# Tuning a nanobody against a Rheinheimera DUF167 family protein

Target: MLKPLPGGGFELRLYIQPGASRDQLVGLHDGAIKIAIKAPPVDGKANAYLQQLLADWFGVRKNQLQLVRGELNRQKTWHVAPPCQVPPEFSPYLEAL

Starting nanobody: QVQLVETGGGLVQAGGSLRLSCVASGGTVSTLRMGWFRQAPGKERDFVAGIFGSDGSTYYQDSVKGRFTISRDNAKNTVYLQMNSLKPEDTAVYYCKAIKVTSGVHPIFDKVWGRGTLVTVSS

The predicted pose of the binder on its target:
Amino acid sequence: MLKPLPGGGFELRLYIQPGASRDQLVGLHDGAIKIAIKAPPVDGKANAYLQQLLADWFGVRKNQLQLVRGELNRQKTWHVAPPCQVPPEFSPYLEAL
Amino acid sequence: QVQLVETGGGLVQAGGSLRLSCVASGGTVSTLRMGWFRQAPGKERDFVAGIFGSDGSTYYQDSVKGRFTISRDNAKNTVYLQMNSLKPEDTAVYYCKAIKVTSGVHPIFDKVWGRGTLVTVSS
Repeated sequence: MLKPLPGGGFELRLYIQPGASRDQLVGLHDGAIKIAIKAPPVDGKANAYLQQLLADWFGVRKNQLQLVRGELNRQKTWHVAPPCQVPPEFSPYLEAL
Repeated sequence: QVQLVETGGGLVQAGGSLRLSCVASGGTVSTLRMGWFRQAPGKERDFVAGIFGSDGSTYYQDSVKGRFTISRDNAKNTVYLQMNSLKPEDTAVYYCKAIKVTSGVHPIFDKVWGRGTLVTVSS
């Protein structure tokens, strides 16, 4: 799910499928947004790739993306610092305040 | 497939102005997330300005705020970068970037770069 944070920005709960042929939003997996990514299933490479992918997708700088949970897990929690907006493709997953 | 062509680069004296254009084909600028990047000699490609979504929100690198303006013209399928008060430090190849996300149940994320246009600011 995608959750607004009190100070601005968003929390992203993601489930990551590495080694895919495309970067693709796939739906939900146990309340996390499932994203397939092209990066190989090597933790360091997947996290770095995902940071850049999320920065591009949200239209923000890479340093506005912080991995806060799940460094070694497929289920990951990221924070997106303001200024930022929700991409239209993520709107269905936005939690109401 | 989305293709981007930048124009409007050239030689200008410091304090001058230029307007860059990025014409998109194979996509609609009102639905693409569009931005300008620049690469100075020996440097990495760096963000300059972006215009996002249907609401047209804009974002700028701090060093260009107040001098550069990004805009779009949906009728011409074009994104612009108006560059005022140019400095020699603004000398770079300027690239247009587009983010395309497919519609449907499982959106696919793609990004596309233009070929670039050279801007030279002389002192």

The site combines a target strand (Q24 to G27), a helical face (Y49, L53, D56, W57), the loop from G59 to R61, and the region around E89. The nanobody's CDR3 runs along the strand and over the helix, with CDR1 and CDR2 alongside.

Structures and outcomes here are all computed, so every statement about binding is a prediction. Numbering is sequential along each chain, without an antibody numbering scheme. Mutations are always in the nanobody, and each step is compared with the incumbent, the best design so far.

## Step 1: H106V/F109Q

H106V/F109Q is predicted to bind far more weakly. In the incumbent, H106 lies against target Q24 and V26, and F109 against target L53, D56 and W57. The variant has no reliable pose, but polar glutamine plausibly suits that largely hydrophobic patch poorly.

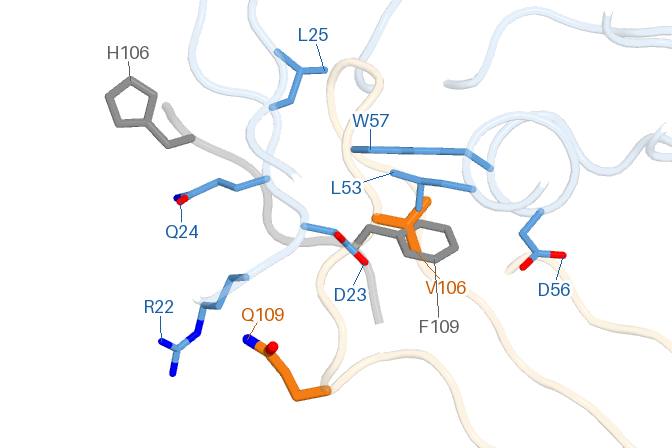
H106V/F109Q on the earlier pose near target Q24, L53 and W57, with old side chains gray, new ones orange and target residues blue. These views use one predicted model apiece and draw its polar contacts as dashes; the text counts only contacts that most of the models share.

## Step 2: R33I/D55Y

With R33I/D55Y, the modelled interaction gets much weaker, and the pose is uncertain. R33 donates a hydrogen bond to the target's W57 backbone, which isoleucine's side chain cannot do. D55 only grazes target Q85, though a bulky tyrosine there could also hurt.

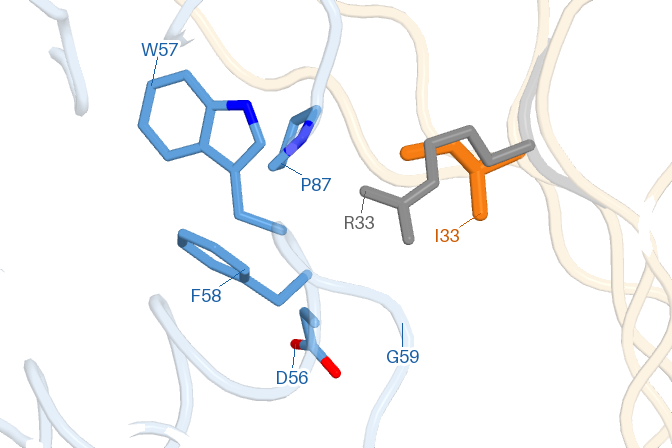
R33I overlaid on the earlier pose, beside target W57 and F58.

## Step 3: R33I/Y59L

The predicted effect of R33I/Y59L is strongly negative, with no dependable pose. The R33 hydrogen bond is again removed, along with the ring that rests on target P83. The shared mutation casts suspicion on R33I without isolating it.

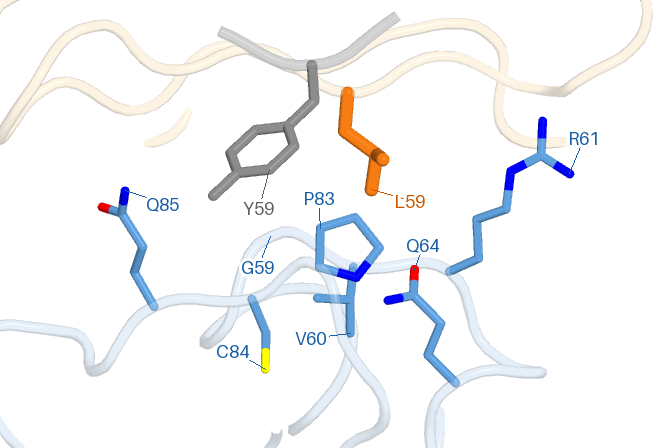
Y59L near target G59, V60 and P83.

## Step 4: H106Y/P107K

H106Y/P107K weakens the modelled interaction and leaves the placement unresolved. P107 pairs its backbone with target L25 and touches L25 and E89. Lysine might complement E89, but it gives up a ring that probably holds the loop in shape.

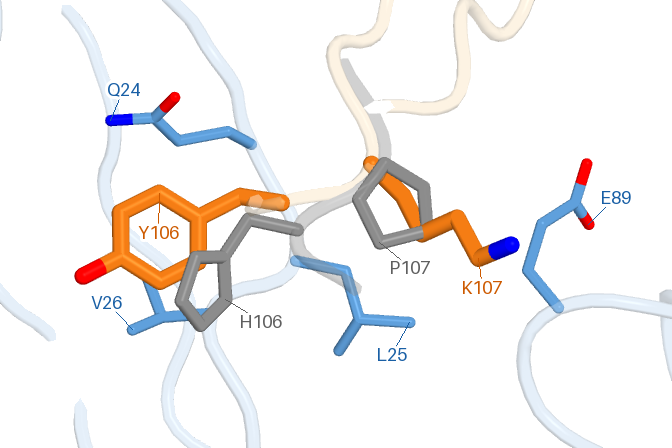
H106Y/P107K beside target Q24, L25, V26 and E89.

## Step 5: S57T/V101F

S57T/V101F is predicted to bind more weakly. The nanobody's S57 hydrogen-bonds to target Q85, while V101 sits against target W57 and E89. Phenylalanine may be too large there, though no trustworthy pose is available to show it.

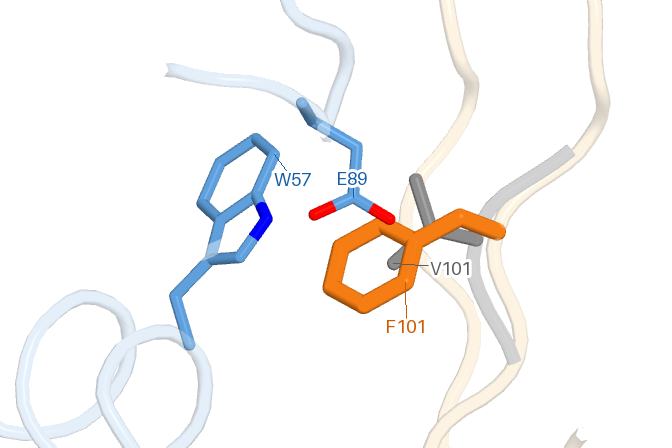
V101F next to target W57 and E89.

## Step 6: F52N

F52N makes the modelled interaction much stronger. Phenylalanine lies against target G59, whereas asparagine only brushes F58 and G59. The nanobody's R33 gains packing on target W57, and its Y59 on target G59 and V60, although K111 loses its salt bridge to target D56. The smaller side chain may let its neighbours settle closer. This becomes the incumbent.

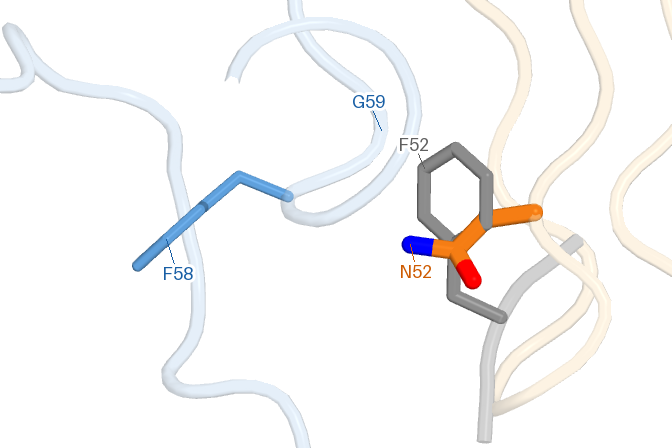
F52N beside target F58 and G59.

## Step 7: Y59F/P107R

For Y59F/P107R, predicted binding falls sharply. The nanobody's Y59, now spanning target G59, V60 and R61, loses just its hydroxyl, while the proline at target L25 becomes long and flexible. The latter looks more disruptive, but the pose is too uncertain to tell.

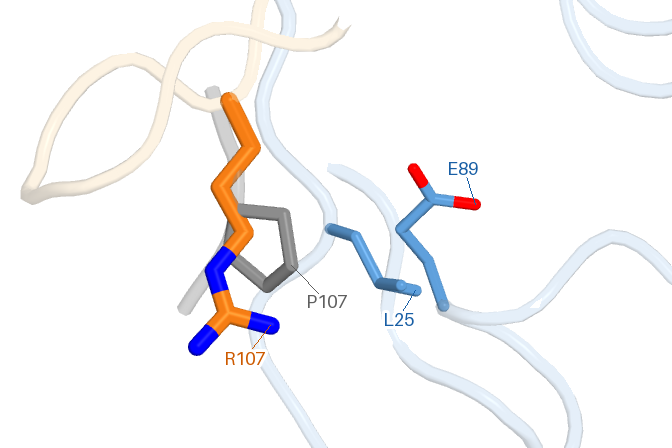
P107R near target L25 and E89.

## Step 8: R33S/Y59W

R33S/Y59W has a large negative predicted effect and no convincing pose. The incumbent's R33 both holds target W57 and forms a salt bridge with E89, and serine is short and uncharged. Tryptophan may also crowd the target's G59 loop.

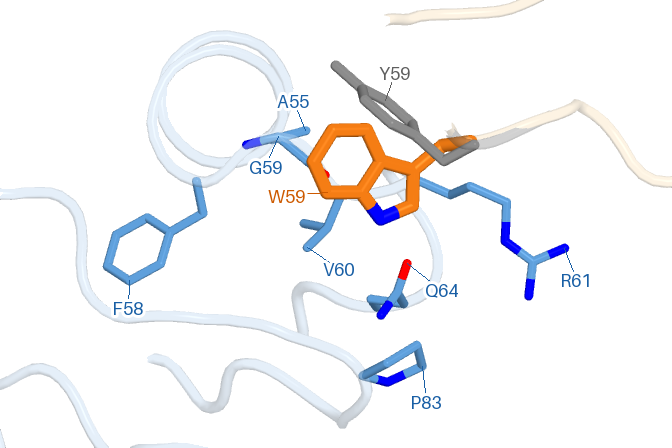
Y59W overlaid on the earlier pose, near target G59, V60 and R61.

## Step 9: V101T/F109L

V101T/F109L is predicted to bind more tightly. Threonine keeps valine's shape and its contacts with target W57 and E89, and adds a hydrogen bond to E89. Leucine retains the backbone bond to target D23 and still covers L53 and W57, but stops packing against D23 and D56. P107 also regains contact with target L25. Either mutation could be responsible, and both carry forward.

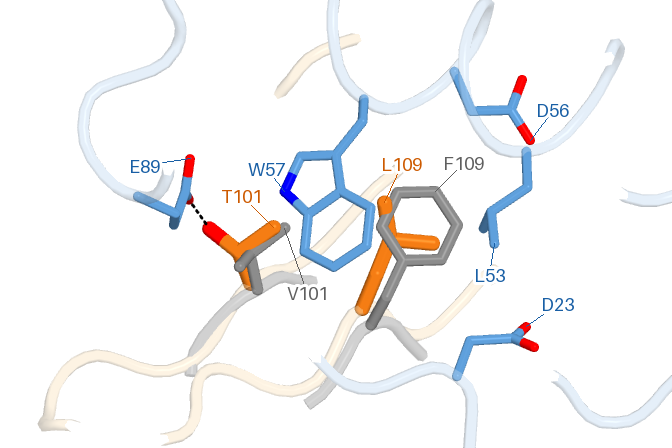
V101T/F109L among target D23, L53, W57 and E89.

## Step 10: K111M

The modelled interaction gets far weaker with K111M. In this incumbent, lysine makes a salt bridge with target D23 and a hydrogen bond to Y49. Methionine is similar in length but barely reaches either, or D56. As a lone mutation, it is good evidence that this acidic corner favors a positive charge.

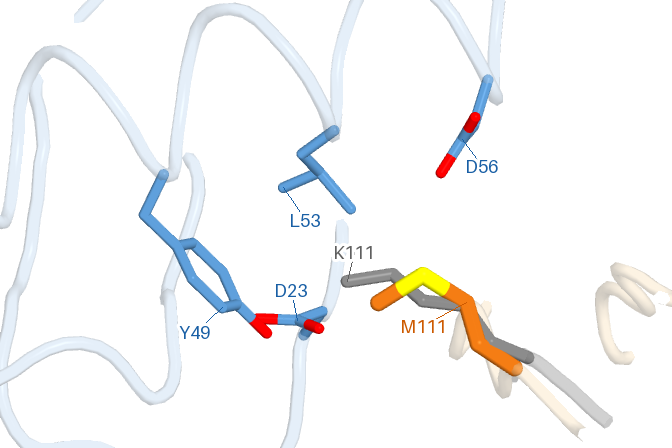
K111M facing target D23, Y49 and D56.

## Step 11: R33M/P107N

R33M/P107N is expected to bind much more weakly, and its placement is unreliable. Methionine cannot supply arginine's polar links to target W57 and E89. Asparagine meanwhile replaces the proline resting on target L25, so the causes cannot be separated.

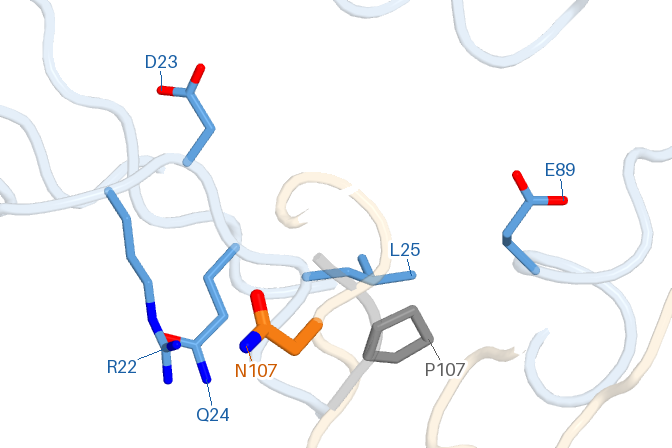
P107N near target Q24, L25 and E89.

## Step 12: Y59I/K111R

Y59I/K111R leaves predicted binding about unchanged. Arginine keeps the links to target D23 and Y49 and adds a salt bridge to D56, which L109 also touches. Isoleucine, however, contacts only V60 of the target loop, and N52 loses the hydrogen bond it makes to the target's G59 backbone in the incumbent. Gains and losses may cancel, and the incumbent stays.

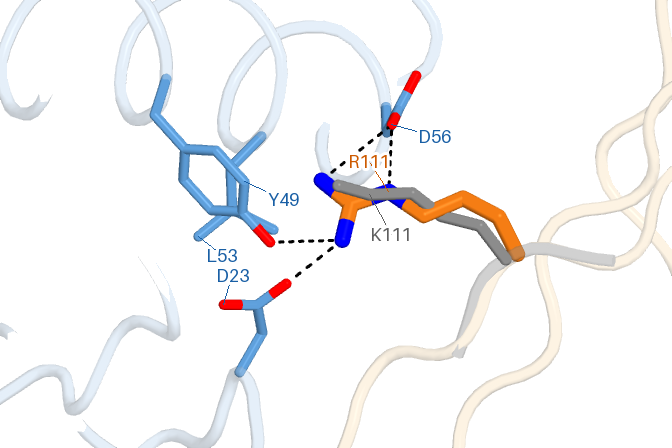
K111R beside target D23, Y49 and D56.

## Step 13: I99K/T101R

I99K/T101R sharply weakens the modelled interaction. I99 rests on target D56 and T101 bonds to target E89, so positive charges look tempting. No credible pose emerges, perhaps because long side chains do not fit, or because the nanobody's K97 and R33 already pair with those acids.

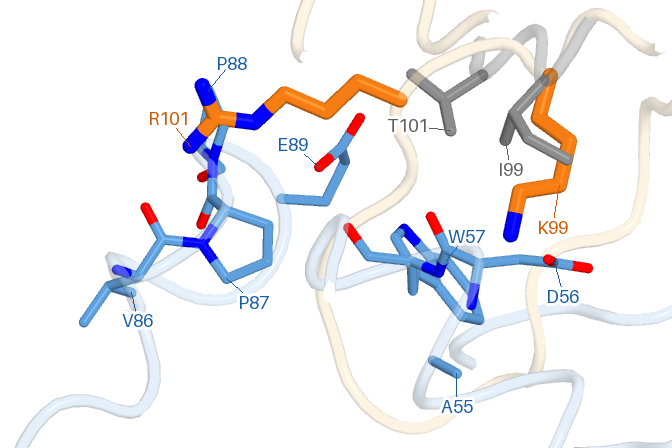
I99K/T101R overlaid on the earlier pose, near target D56, W57 and E89.

## Step 14: D55N/P107D

The predicted effect of D55N/P107D is heavily negative, and the pose is doubtful. Asparagine could in principle keep D55's current hydrogen bond to target Q85. Aspartate at 107 removes the proline ring and may also repel target E89.

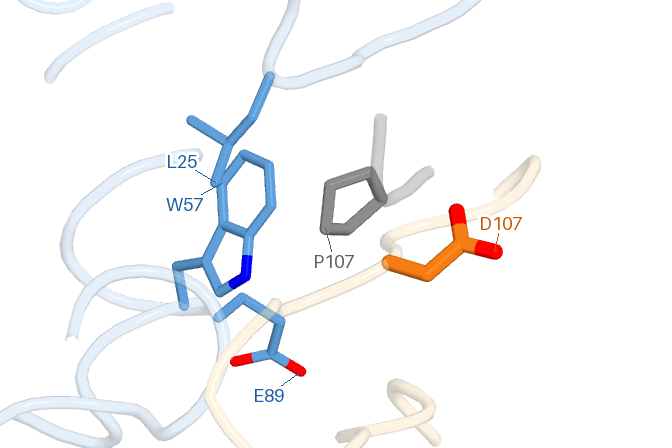
P107D overlaid on the earlier pose, near target L25 and E89.

## Step 15: H106S/P107E

With H106S/P107E, the nanobody is predicted to bind far more weakly and cannot be placed reliably. Serine offers target Q24 and V26 less surface than histidine. Acidic, basic and neutral replacements of P107 have all appeared in weaker pairs, suggesting that its shape matters more than charge.

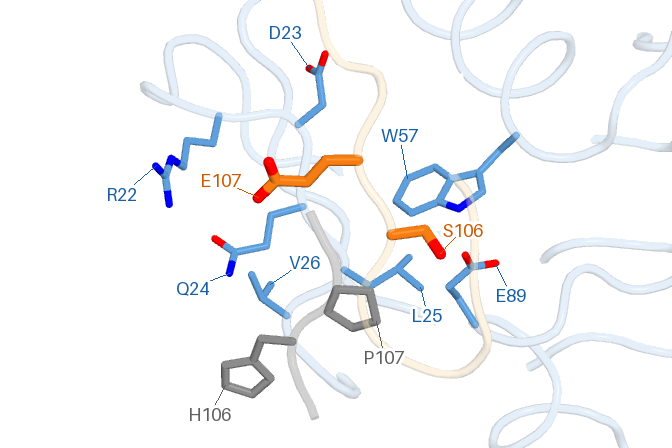
H106S/P107E overlaid on the earlier pose, along target Q24, L25 and V26.

## Step 16: I108Q/L109V

I108Q/L109V makes the modelled interaction much weaker. Glutamine keeps isoleucine's contacts with target R22 and Q24 and adds a hydrogen bond to R22, while valine keeps leucine's partners. The local contacts therefore do not explain the drop. Farther away, R33 loses its salt bridge to target E89 and Y59 leaves target R61, which may reflect a shifted fit.

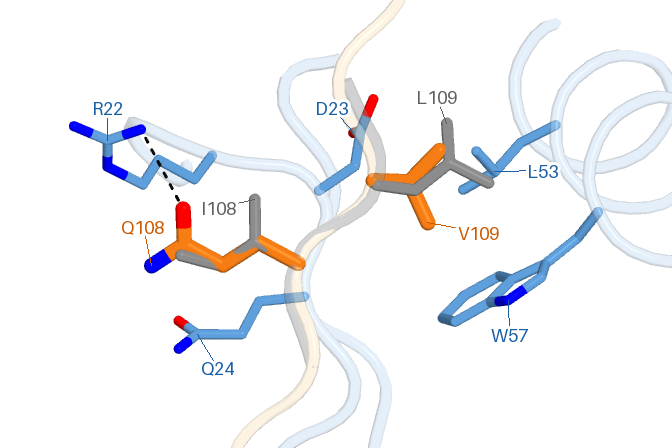
I108Q/L109V beside target R22, Q24, L53 and W57.

## Step 17: D55E/K111R

D55E/K111R strengthens the modelled interaction. Arginine bridges target D23 and D56 and keeps the bond to Y49, despite approaching the positive K38, and L109 gains contact with D56. Glutamate gives up D55's hydrogen bond to target Q85. The contacts point toward arginine, this time with Y59 intact, but neither mutation is tested alone. Both enter the incumbent.

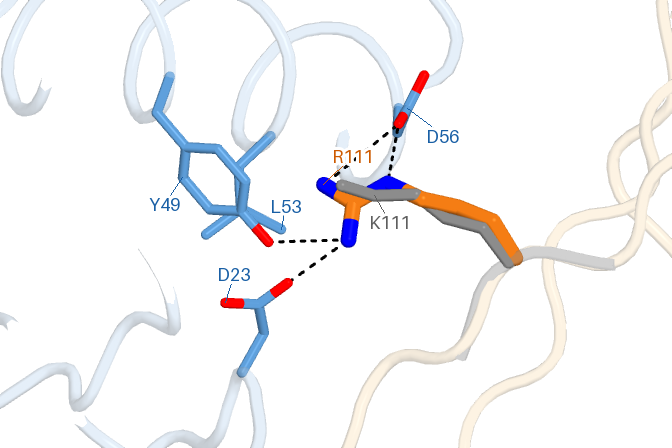
K111R among target D23, Y49, L53 and D56.

## Step 18: R33A/P107K

Predicted binding drops steeply for R33A/P107K, with no well-defined pose. Alanine cannot reach target W57 or E89 as arginine does. If lysine at 107 offers E89 a substitute charge, that does not appear to compensate.

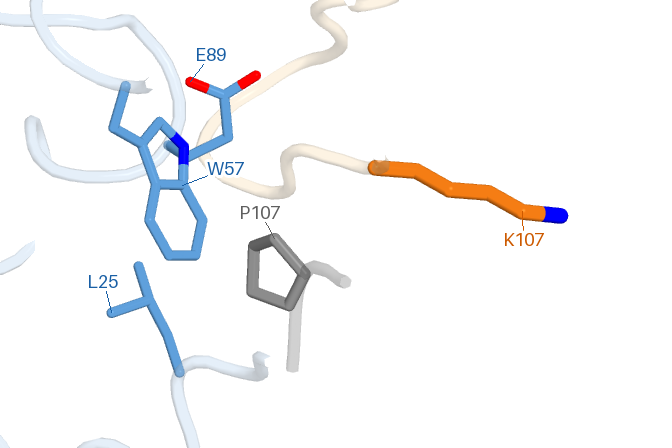
P107K overlaid on the earlier pose, near target L25, W57 and E89.

## Step 19: N52Y/K97R

N52Y/K97R is predicted to bind much more weakly. Arginine preserves K97's salt bridge with target D56. Tyrosine touches target G59 but loses asparagine's hydrogen bond to its backbone. The nanobody's Y59, Y60 and L109 also lose contacts with target V60, R61 and D56, respectively. This fits step 6 in suggesting that an aromatic ring at 52 hinders close approach, though K97R may contribute.

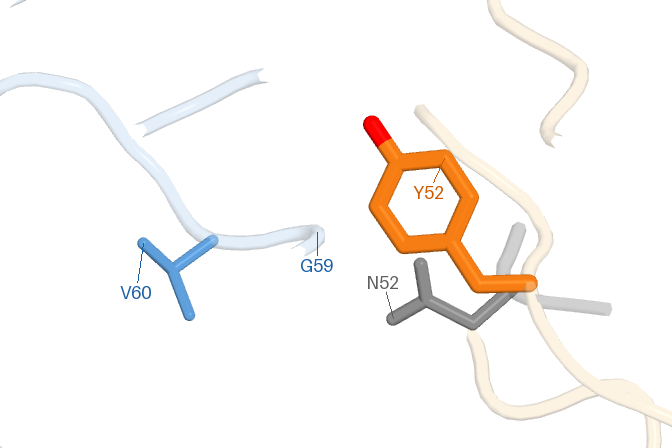
N52Y beside target G59 and V60.

## What the target wants

The best design, from step 17, carries F52N/D55E/V101T/F109L/K111R. It has a confidently modelled interface and is predicted to bind far more tightly than the start.

Final nanobody: QVQLVETGGGLVQAGGSLRLSCVASGGTVSTLRMGWFRQAPGKERDFVAGINGSEGSTYYQDSVKGRFTISRDNAKNTVYLQMNSLKPEDTAVYYCKAIKTTSGVHPILDRVWGRGTLVTVSS

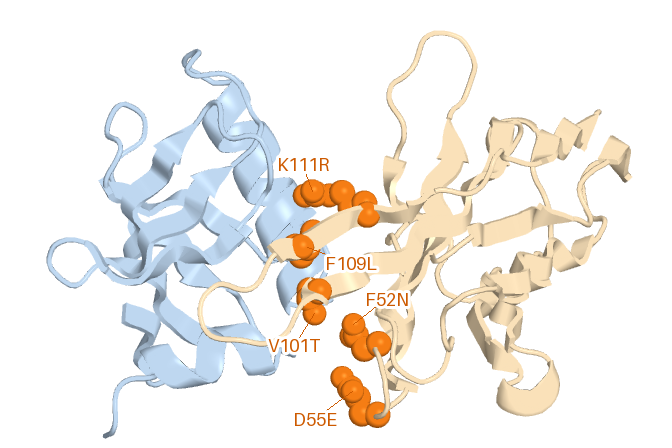
The final complex, with the target pale blue, the nanobody pale orange and side chains that differ from the start as orange spheres.

The predictions favor a CDR3 whose backbone pairs with target D23 to L25, using H106, a rigid P107 and hydrophobic I108 and L109, the last covering target L53 and W57. The target's acids suit positive partners: R111 for D23 and D56, K97 for D56, and R33 for E89, with R33 also bonding to the W57 backbone. Compact I99 and T101 sit against target D56 and E89.

At the target's G59 to R61 loop, the models favor a small polar N52, with Y59 lying across the loop and framework F47, Y60 and D62 meeting target R61.

The predictions argue against aromatic bulk at 52, a neutral residue at 111, long side chains at 99 and 101, and replacing R33 or P107. Only positions 52 and 111 are tested singly, so the rest is inferred from paired mutations.